Interviewer: The target is the PapB/FocB family fimbrial expression transcriptional regulator from Escherichia coli.
Target sequence: MASFEKIDEFDKELFCGEVDEMHFYLLVAVSSIHSKKIILAMKDYLVCGYSRKTVCEMHNVNNGYLSISLARLRRIHYYIKRMIPFYNIDENWGGNGLH
Starting binder, an antibody Fv, with VH and VL each numbered sequentially: VH: DVQLQESGPSLVKPSQTLSLTCSVTGDRYTDMSMSWIRKFPGNRLEYMGYVSDDDNARYNPSLKSRISITRDTSKNQYYLDLNSVTTEDTATYYCANNRPVYWGQGTLVTVSA VL: DIVLTQSPATLSVTPGNSVSLSCRASQSVGYSLHWYQQKSHESPRLLIKYANQRESGIPSRFSGSGSGTDFTLSINSVETEDFGMYFCQQSISSPPTFGGGTKLEIK

A model of the two together, with the target as the first chain:
């Protein structure tokens, strides 16, 4: 499983200040992360663009916990992207490719 | 509240580098990602790029060979450098953050010989 | 790049009347469409985020609707301070792009 040695692939997206707010909340919804404190910290980092240091101070969140939580969202994002082809309709298969 | 203020020259000659500074002040946290946007004569707006935490920067592909966006967190300042300007770069230049969205006042830069 | 087409380019209205401004995207942007107002000699101000969420401090006469490719900014009972430029902006795809604007002016 050489692809799982590439943690860098999980870190190539969902950067500080780049994430659409609706996209962020959808990722949170599928993540089963429920802590309001860490969710707001991740939102201020990924959506609003405050620095990592700032959101940890602002929300009283441990930096290690923030890192683990961000890694969870990035991993989910990575696999959702790899699922996209399974939701496309292919006309070559008569409209529905399920069999 | 956060306040953003652009500063720099109002006149730049063709082929030179346009250099602008965005200064951030306020009674709250000021260490944030910062975007640069410009408005051309005729009201067309163009997103130029941004810089974020760890000096990660992304640029509009139309500008990527000429643009540099950097920051100095110790001064709460963000910088735009646009190389090799032409008269087509004449515009009002704004800095803006993302959420809450604040825009600076804008600074008009005229590129002429 | 996602192209946003705003119509009409200019909209003349008598204060007190209601108007609607259109923004159409060249491909779906979901709900990631935002509306800005820019008055003469001022910087842009965010009015509506994510198609229909009014920003804090924006009067209730402003509302947004739509999703995907077709979006509307509505202003009920236009006031004299509402005249100026209105821009839509998408944030789902890089680079973010803006519409060409609608000028709202007094009739």
């Amino acid at each position: 499983m050489a692809s799982f040695e590439k943690i860098d692939e999980f870190d190539k997206e969902l950067f500080c200040g780049e994430v659409d707010e609706m996209h962020f909340y959808l990722l949170v919804a599928v993540s089963s992360i429920h802590s309001k404190k860490i969710i707001l910290a991740m939102k201020d980092y990924l959506v609003c663009g405050y620095s990592r240091k700032t959101v940890c101070e602002m929300h009283n969140v441990n930096n290690g916990y923030l890192s683990i939580s961000l890694a969870r969202l990035r991993r989910i994002h990575y696999y959702i992207k790899r699922m996209i082809p399974f939701y496309n309709i292919d006309e070559n298969w008569g409209g529905n490719g399920l069999h | 509240d956060v306040q953003l203020q652009e500063s720099g020259p109002s006149l730049v000659k063709p082929s030179q580098t346009l250099s602008l500074t965005c200064s951030v002040t306020g009674d709250r946290y000021t260490d944030m990602s910062m975007s640069w946007i410009r408005k051309f004569p005729g009201n067309r707006l163009e997103y130029m790029g941004y810089v974020s935490d760890d000096d990660n920067a992304r640029y509009n592909p139309s500008l990527k060979s000429r643009i540099s966006i950097t920051r100095d967190t110790s001064k709460n300042q963000y910088y735009l450098d646009l190389n090799s300007v032409t008269t087509e770069d004449t515009a009002t230049y704004y800095c803006a953050n993302n959420r809450p969205v604040y825009w600076g006042q804008g600074t008009l830069v005229t590129v002429s010989a | 790049d996602i192209v946003l087409t705003q119509s009409p380019a200019t909209l003349s209205v008598t204060p007190g009347n209601s108007v609607s401004l259109s923004c159409r995207a060249s491909q779906s942007v979901g709900y990631s469409l935002h509306w800005y107002q820019q008055k003469s000699h001022e910087s842009p101000r965010l009015l509506i985020k994510y198609a229909n969420q009014r920003e804090s401090g924006i009067p209730s006469r402003f509302s947004g609707s739509g999703s995907g490719t077709d979006f509307t900014l509505s202003i009920n009972s236009v006031e004299t301070e509402d005249f100026g430029m209105y821009f839509c902006q998408q944030s789902i795809s890089s680079p973010p792009t803006f519409g060409g604007g609608t000028k709202l002016e007094i009739k």
Every structure and binding outcome we discuss is computed, not measured. The starting design is our first reference. In round one, VL takes p.Gly30Ile and p.Ser94Arg. Tell me if this pair compromises binding.

Designer: It isn't predicted to; it is expected to strengthen it, so both changes carry forward. In the reference, neither VL Gly30 nor VL Ser94 has a lasting contact with the target. Ile30 doesn't gain one, but Arg94 forms a salt bridge with the target's Glu18. That new pairing of opposite charges probably helps, though the changes were not separated.

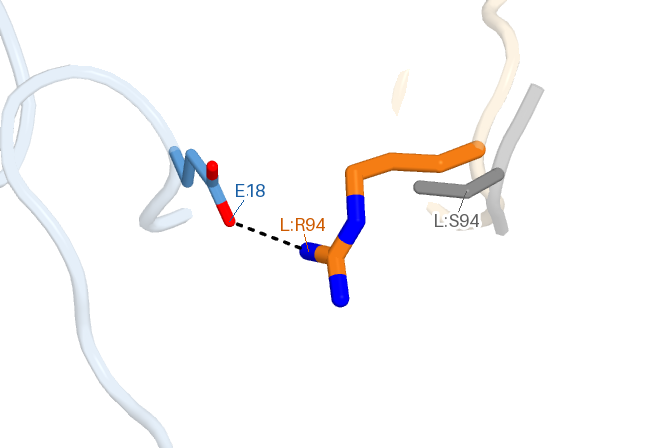
VL p.Ser94Arg beside the target's Glu18, with the old side chain in gray, the new one in orange and the target in blue. Only one of the repeated predictions is pictured each time, with dashes for its possible hydrogen bonds; the text follows the consensus of the predictions, so the two can differ.

Interviewer: Round two combines VH p.Asp31Ser with VL p.Tyr31His. Would you kindly tell me whether this variant is a gain or a loss for binding, in your view?

Designer: Seemingly a loss, by the prediction, so the reference stays. VH Asp31 bonds to the target's Ser51 through both its backbone and its side chain. Ser31 keeps only the backbone bond. VL His31 still rests against Met22, as Tyr31 did. Nearby, VH Asp53 loses a hydrogen bond to the backbone of Arg52, while VH Asp54 gains one to Tyr45. The missing acid at VH 31 may account for much of the drop.

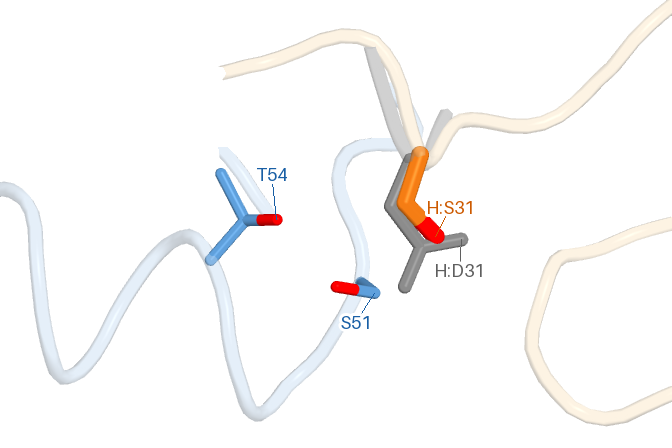
VH p.Asp31Ser near the target's Ser51 and Thr54.

Interviewer: Round three is VH p.Tyr29Phe with VL p.Arg94Ser. Were the binder to carry both, how would it fare against the target relative to the reference?

Designer: Likely worse than the reference, which therefore stands. VH Tyr29 nestles against the target's Tyr50, Thr54 and Met58; Phe29 keeps the last two but loses Tyr50. VL Ser94 gives up the salt bridge with Glu18. Serine has no charge to offer that acid, a plausible part of the predicted loss, but the pair can't be untangled.

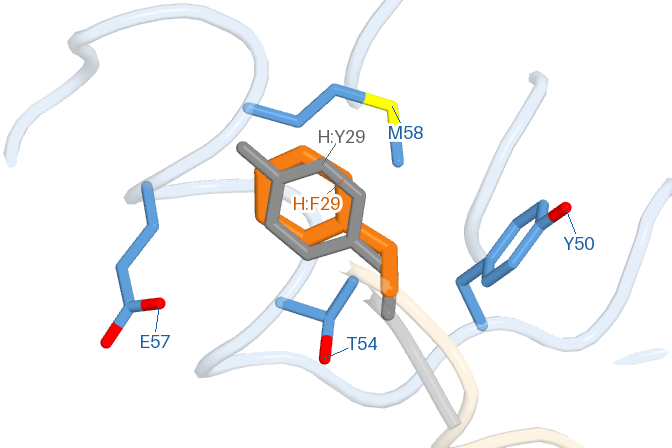
VH p.Tyr29Phe near the target's Tyr50, Thr54, Glu57 and Met58.

Interviewer: In round four, VH takes p.Tyr29Lys and p.Ser33Val, and VL takes p.Tyr31Arg and p.Ile92Trp. Could you give me your best estimate of whether this strengthens, weakens or preserves binding to the target?

Designer: Weakens, by this computed estimate, and by a large margin; none of the four is kept. In the reference, VH Tyr29 has its three-residue contact, VH Ser33 shares a backbone hydrogen bond with Gly49, VL Tyr31 lies on Met22, and VL Ile92 only grazes Asp20. The variant's modelled placement is too uncertain to say what replaces these contacts, so the cause stays open.

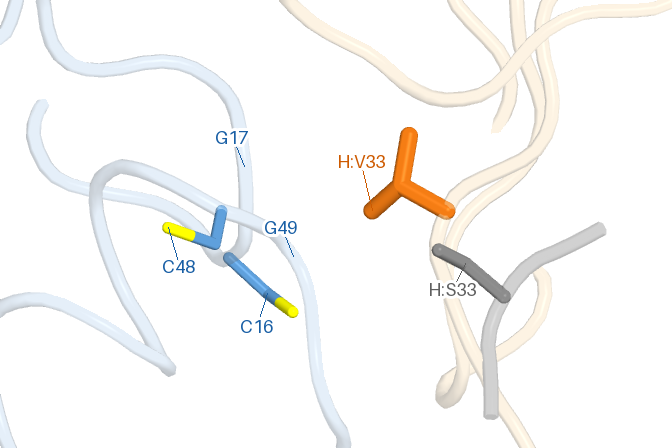
VH p.Ser33Val near the target's Cys16, Gly17, Cys48 and Gly49.

Interviewer: Round five changes VH alone: p.Arg58His and p.Arg99Met. I'm deciding whether to order this variant. Does it bind the target better or worse than the reference?

Designer: Worse; binding is predicted to drop, and the reference holds. VH Arg58 sits against the target's Phe15 and Glu18 and forms a salt bridge with Glu18. His58 retains only a hydrogen bond to Glu18. VH Arg99 bonds to the backbone of Val19, whereas Met99 merely grazes Val47 and Cys48. Swapping a charged side chain for a nonpolar one at 99 removes that bond, but either change could be responsible.

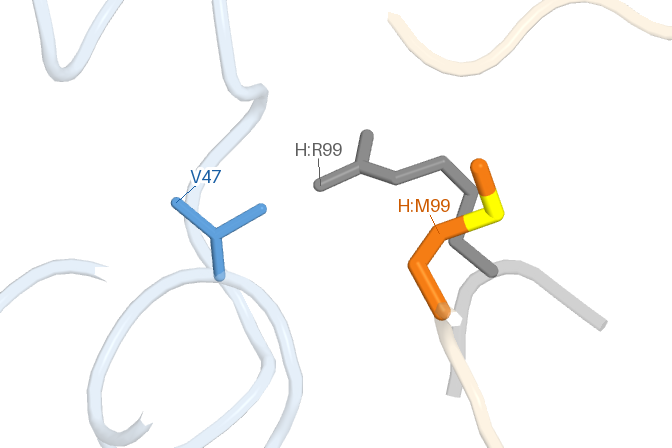
VH p.Arg99Met near the target's Val47, with the old binder laid onto the new pose.

Interviewer: Round six pairs VH p.Asp54Glu with VL p.Tyr31Ser. Tell me if it compromises binding.

Designer: It isn't expected to; the prediction is stronger binding, and both changes join the reference. VH 54 has no lasting contact before or after. VL Ser31 still touches Met22, despite being much smaller than tyrosine. These contacts don't explain the gain.

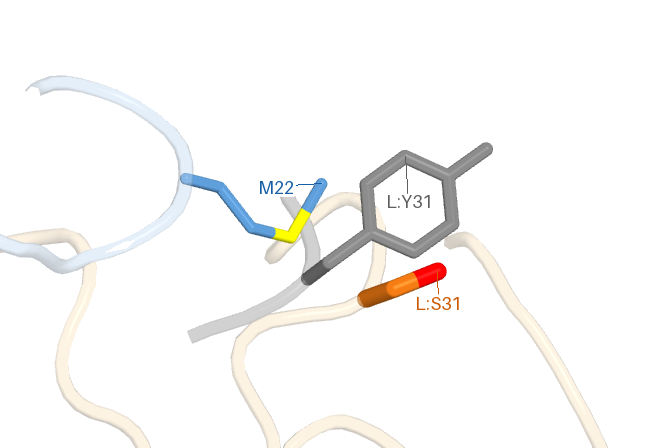
VL p.Tyr31Ser beside the target's Met22.

Interviewer: Round seven puts p.Ser52Leu and p.Arg99Met into VH. Would you say this variant is a gain or a loss for binding?

Designer: Seemingly a loss, as modelled, so neither is adopted. VH Ser52 touches the target's Cys16 and bonds to its backbone. Leu52 leans on Gly17 and Glu18 instead. VH Ser33 loses its contacts with Gly49, and Asp31 trades its backbone bond to Ser51 for side-chain bonds to Ser51's backbone and to Thr54. At 99, a glancing touch on Val47 and Cys48 disappears. Leucine is bulkier and can't hydrogen bond through its side chain, which may be what disturbs this area.

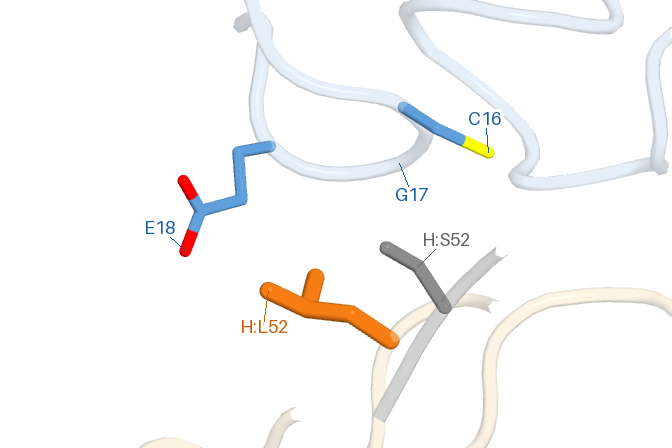
VH p.Ser52Leu near the target's Cys16, Gly17 and Glu18.

Interviewer: Round eight has VH p.Asn98Ala and p.Pro100Leu, plus VL p.Ile92Ser and p.Pro96Arg. How would the binder fare with all four, relative to the reference?

Designer: Likely better than the reference, by prediction, so all four carry forward. VH Asn98 bonds to the backbone of the target's Gly17; Ala98 gives that up but rests against Gly17 and Cys48. VL Arg96 supplies a new bond to Gly17's backbone. VH Leu100 makes no lasting contact, and VL Ser92 only brushes Asp20. Elsewhere in VH, Glu54 now pairs with Arg52, Asn56 meets Phe15, and Arg58 adds a bond to Lys12's backbone. The added polar contacts may explain the gain, but no single change can claim it.

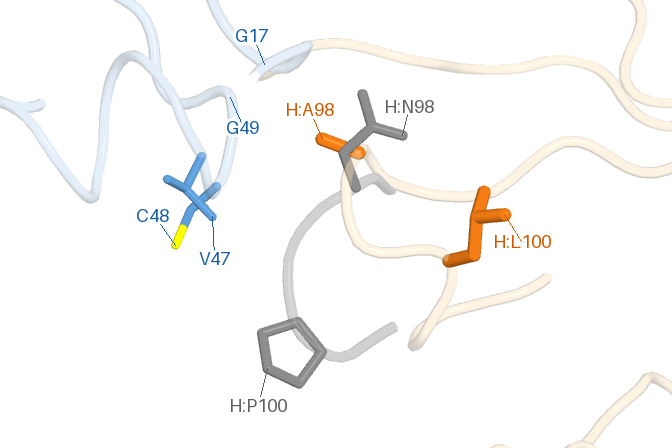
VH p.Asn98Ala and p.Pro100Leu near the target's Gly17, Val47, Cys48 and Gly49.

Interviewer: Round nine brings VH p.Tyr50Arg and p.Arg58Tyr with VL p.Ser31Asn and p.Tyr50His. What is your best estimate: does this strengthen, weaken or preserve binding?

Designer: Weakens, by this computed estimate, and severely; the reference is unchanged. VH Arg50 does gain a salt bridge with Glu18, but Tyr58 has none of Arg58's contacts. VL Asn31 loses Met22. VL Tyr50 spans Asp20, Glu21 and Met22, while His50 holds only Asp20. The whole binder also shifts, costing VH Glu54 its pairing with Arg52. One new charge pair apparently doesn't make up for the contacts lost.

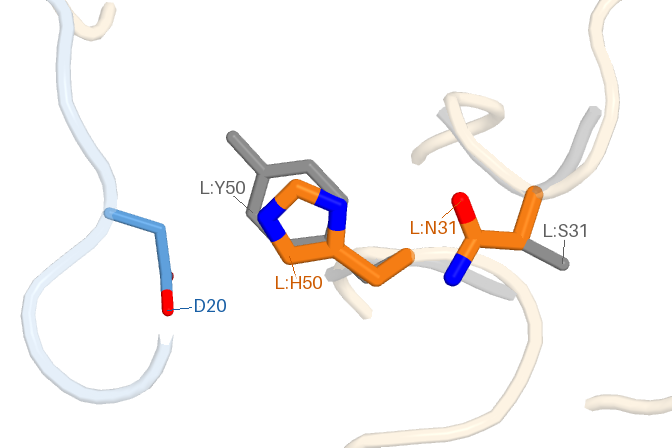
VL p.Tyr50His and p.Ser31Asn near the target's Asp20, with the old binder laid onto the new pose.

Interviewer: Round ten is VH p.Tyr29Phe and p.Asp53Glu with VL p.Ile30Gly and p.Ser31Leu. Should I order it? Does it bind better or worse than the reference?

Designer: Much worse, by prediction; nothing is carried forward. VH Phe29 again loses the target's Tyr50. VH Asp53 touches Cys16, Tyr45 and Ser51 and bonds to Arg52's backbone; Glu53 drops Cys16 and that bond, and bonds to Tyr45 instead. VL Ile30 had been resting on Met22, and Gly30 can't, having no side chain. VL Leu31 still reaches Met22. The loss is probably shared, but its division is unknown.

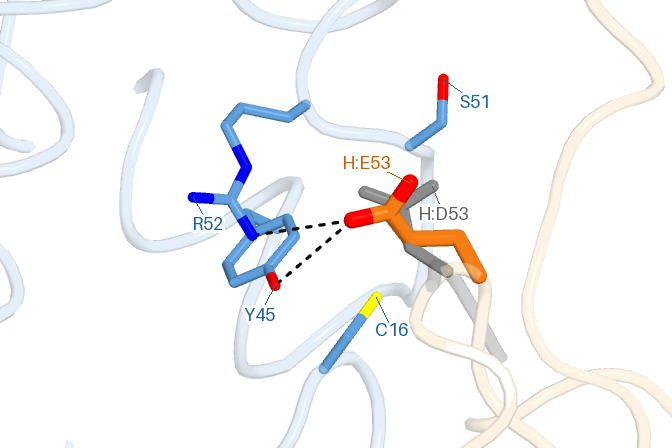
VH p.Asp53Glu near the target's Cys16, Tyr45, Ser51 and Arg52.

Interviewer: Round eleven combines VH p.Asp31Gln and p.Arg58Ile with VL p.Ser91Ala and p.Arg94Lys. Tell me if that compromises binding.

Designer: Yes, binding is predicted to be badly compromised, and the reference remains. VH Gln31 loses both bonds to Ser51. Ile58 still touches Phe15 but loses the salt bridge with Glu18 and the bond to Lys12's backbone. VL Ala91 loses Ser91's hydrogen bond to Asp20. VL Lys94 keeps its pairing with Glu18 but not the one with Glu13. Trading charged and polar side chains for ones that can't pair with these acids likely hurts.

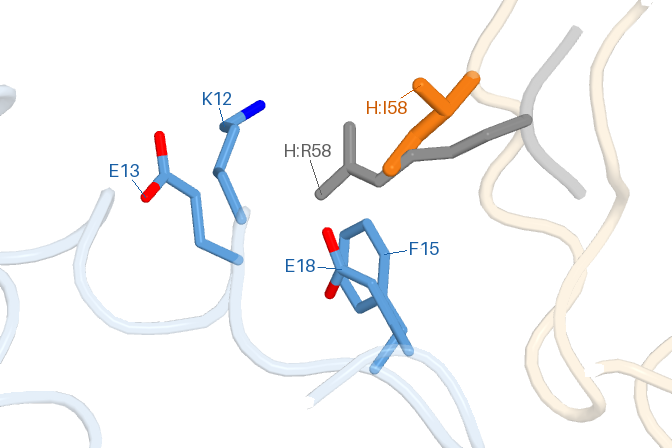
VH p.Arg58Ile near the target's Lys12, Glu13, Phe15 and Glu18.

Interviewer: In round twelve, VH takes p.Tyr29Arg, p.Tyr50Phe and p.Ser52Thr, and VL takes p.Ser31Thr. A gain or a loss, in your view?

Designer: Seemingly neither; the prediction is a wash, and the reference is kept. VH Arg29 leaves Tyr29's old contacts and pairs with the target's Glu57, though it sits near the like-charged Lys53. Phe50 loses the hydrogen bond to Glu18 but covers Phe15 as well as Glu18. Thr52 still touches Cys16 without bonding to its backbone, and VL Thr31 scarcely meets Met22. Gains and losses seem to offset each other.

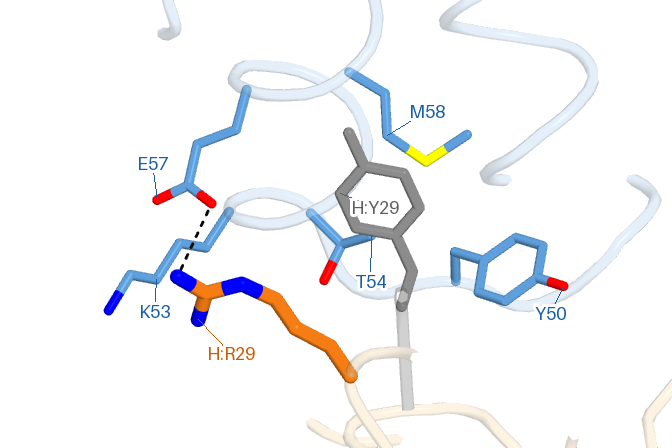
VH p.Tyr29Arg near the target's Tyr50, Lys53, Thr54, Glu57 and Met58.

Interviewer: Round thirteen changes VH with p.Met34Leu and p.Val101Thr. How would that fare relative to the reference?

Designer: Likely on par with the reference, as computed, so the reference stays. Neither position has a lasting target contact before or after, which fits the flat result.

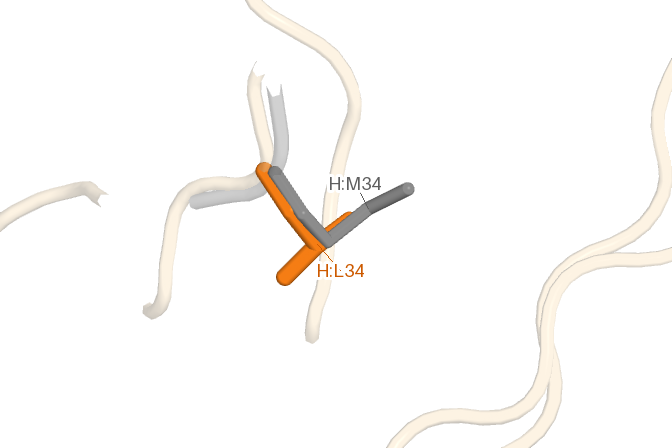
VH p.Met34Leu, with no target residue close enough to be drawn.

Interviewer: Round fourteen changes VL with p.Ile30Leu and p.Tyr50Trp. Does this strengthen, weaken or preserve binding, by your best estimate?

Designer: Weakens, by this modelled estimate, and heavily; both are dropped. Leu30 loses Ile30's contact with Met22. Trp50 still covers Asp20 and Glu21, but loses Met22 and Tyr50's hydrogen bond to the backbone of Glu21. Tryptophan is aromatic too, so ring character alone is apparently not enough here.

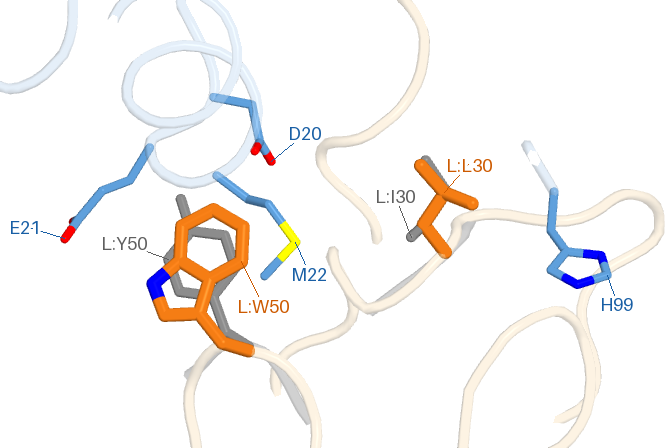
VL p.Tyr50Trp and p.Ile30Leu near the target's Asp20, Glu21, Met22 and His99.

Interviewer: Round fifteen gives VH p.Tyr29Leu, p.Met32Phe, p.Tyr50Arg and p.Arg99Gly. Does it bind better or worse than the reference?

Designer: Far worse, by prediction, so the reference survives. At stake are Tyr29's contacts, Met32's touch on the target's Tyr50, VH Tyr50's hold on Glu18 and Arg99's contact with Cys48. The variant's position on the target can't be modelled reliably, so its new contacts can't explain the drop.

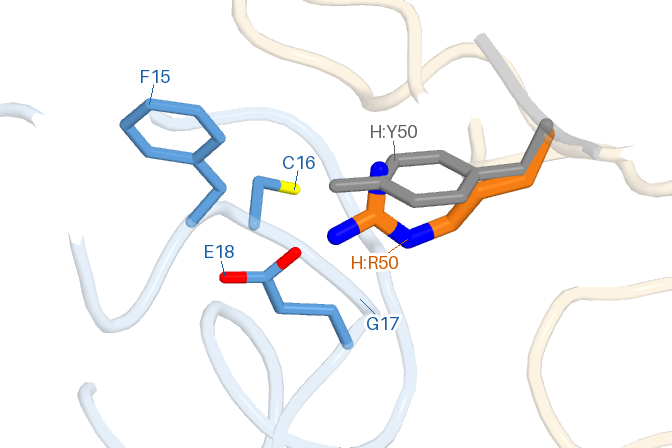
VH p.Tyr50Arg near the target's Phe15, Cys16, Gly17 and Glu18, with the variant laid onto the earlier design's pose.

Interviewer: Which design stands at the end?

Designer: The one from round eight, predicted to bind far better than the start.
Final binder: VH: DVQLQESGPSLVKPSQTLSLTCSVTGDRYTDMSMSWIRKFPGNRLEYMGYVSDEDNARYNPSLKSRISITRDTSKNQYYLDLNSVTTEDTATYYCANARLVYWGQGTLVTVSA VL: DIVLTQSPATLSVTPGNSVSLSCRASQSVISSLHWYQQKSHESPRLLIKYANQRESGIPSRFSGSGSGTDFTLSINSVETEDFGMYFCQQSSSRPRTFGGGTKLEIK

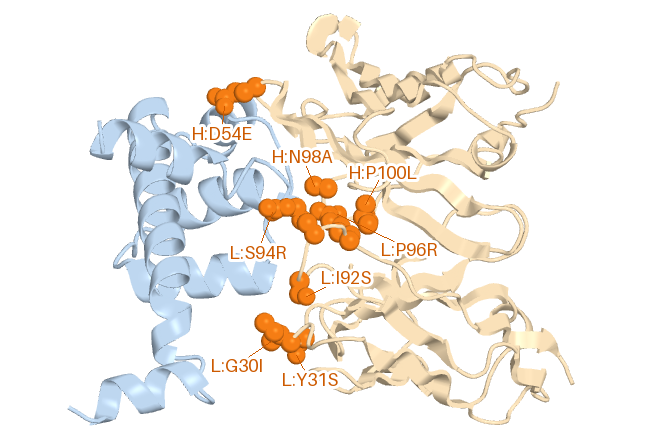
The whole final complex, with the target in pale blue, the binder in pale orange and the side chains that differ from the start as orange spheres.

Interviewer: So what does this target want from a binder?

Designer: The predictions favor matching its acidic stretch, Glu13 to Glu21, with positive and hydrogen-bonding side chains. VH Arg58 looks central: histidine, tyrosine and isoleucine all accompany losses. VL Arg94 looks useful, and lysine is no proven substitute. VL Tyr50 should stay, since histidine and tryptophan both appear in heavily weakened variants.

Around Gly49 to Arg52, keep VH Asp31, Ser33 and Asp53. At VH 52, favor a small hydroxyl side chain: threonine appears in a neutral variant, leucine in a weaker one. VH Arg99 also seems worth keeping, as methionine and glycine coincide with losses.

Against Met22, VL Ile30 is favored over glycine or leucine, with a small serine at VL 31. VH Tyr29 is a sound default, though arginine is tolerated in one combination. VH Tyr50 may accept phenylalanine, but arginine appears only in much weaker variants.

Avoid giving up charge pairs with Glu18, or adding bulk at VH 52. Since nearly every change was tested in company, these are leanings, not isolated effects.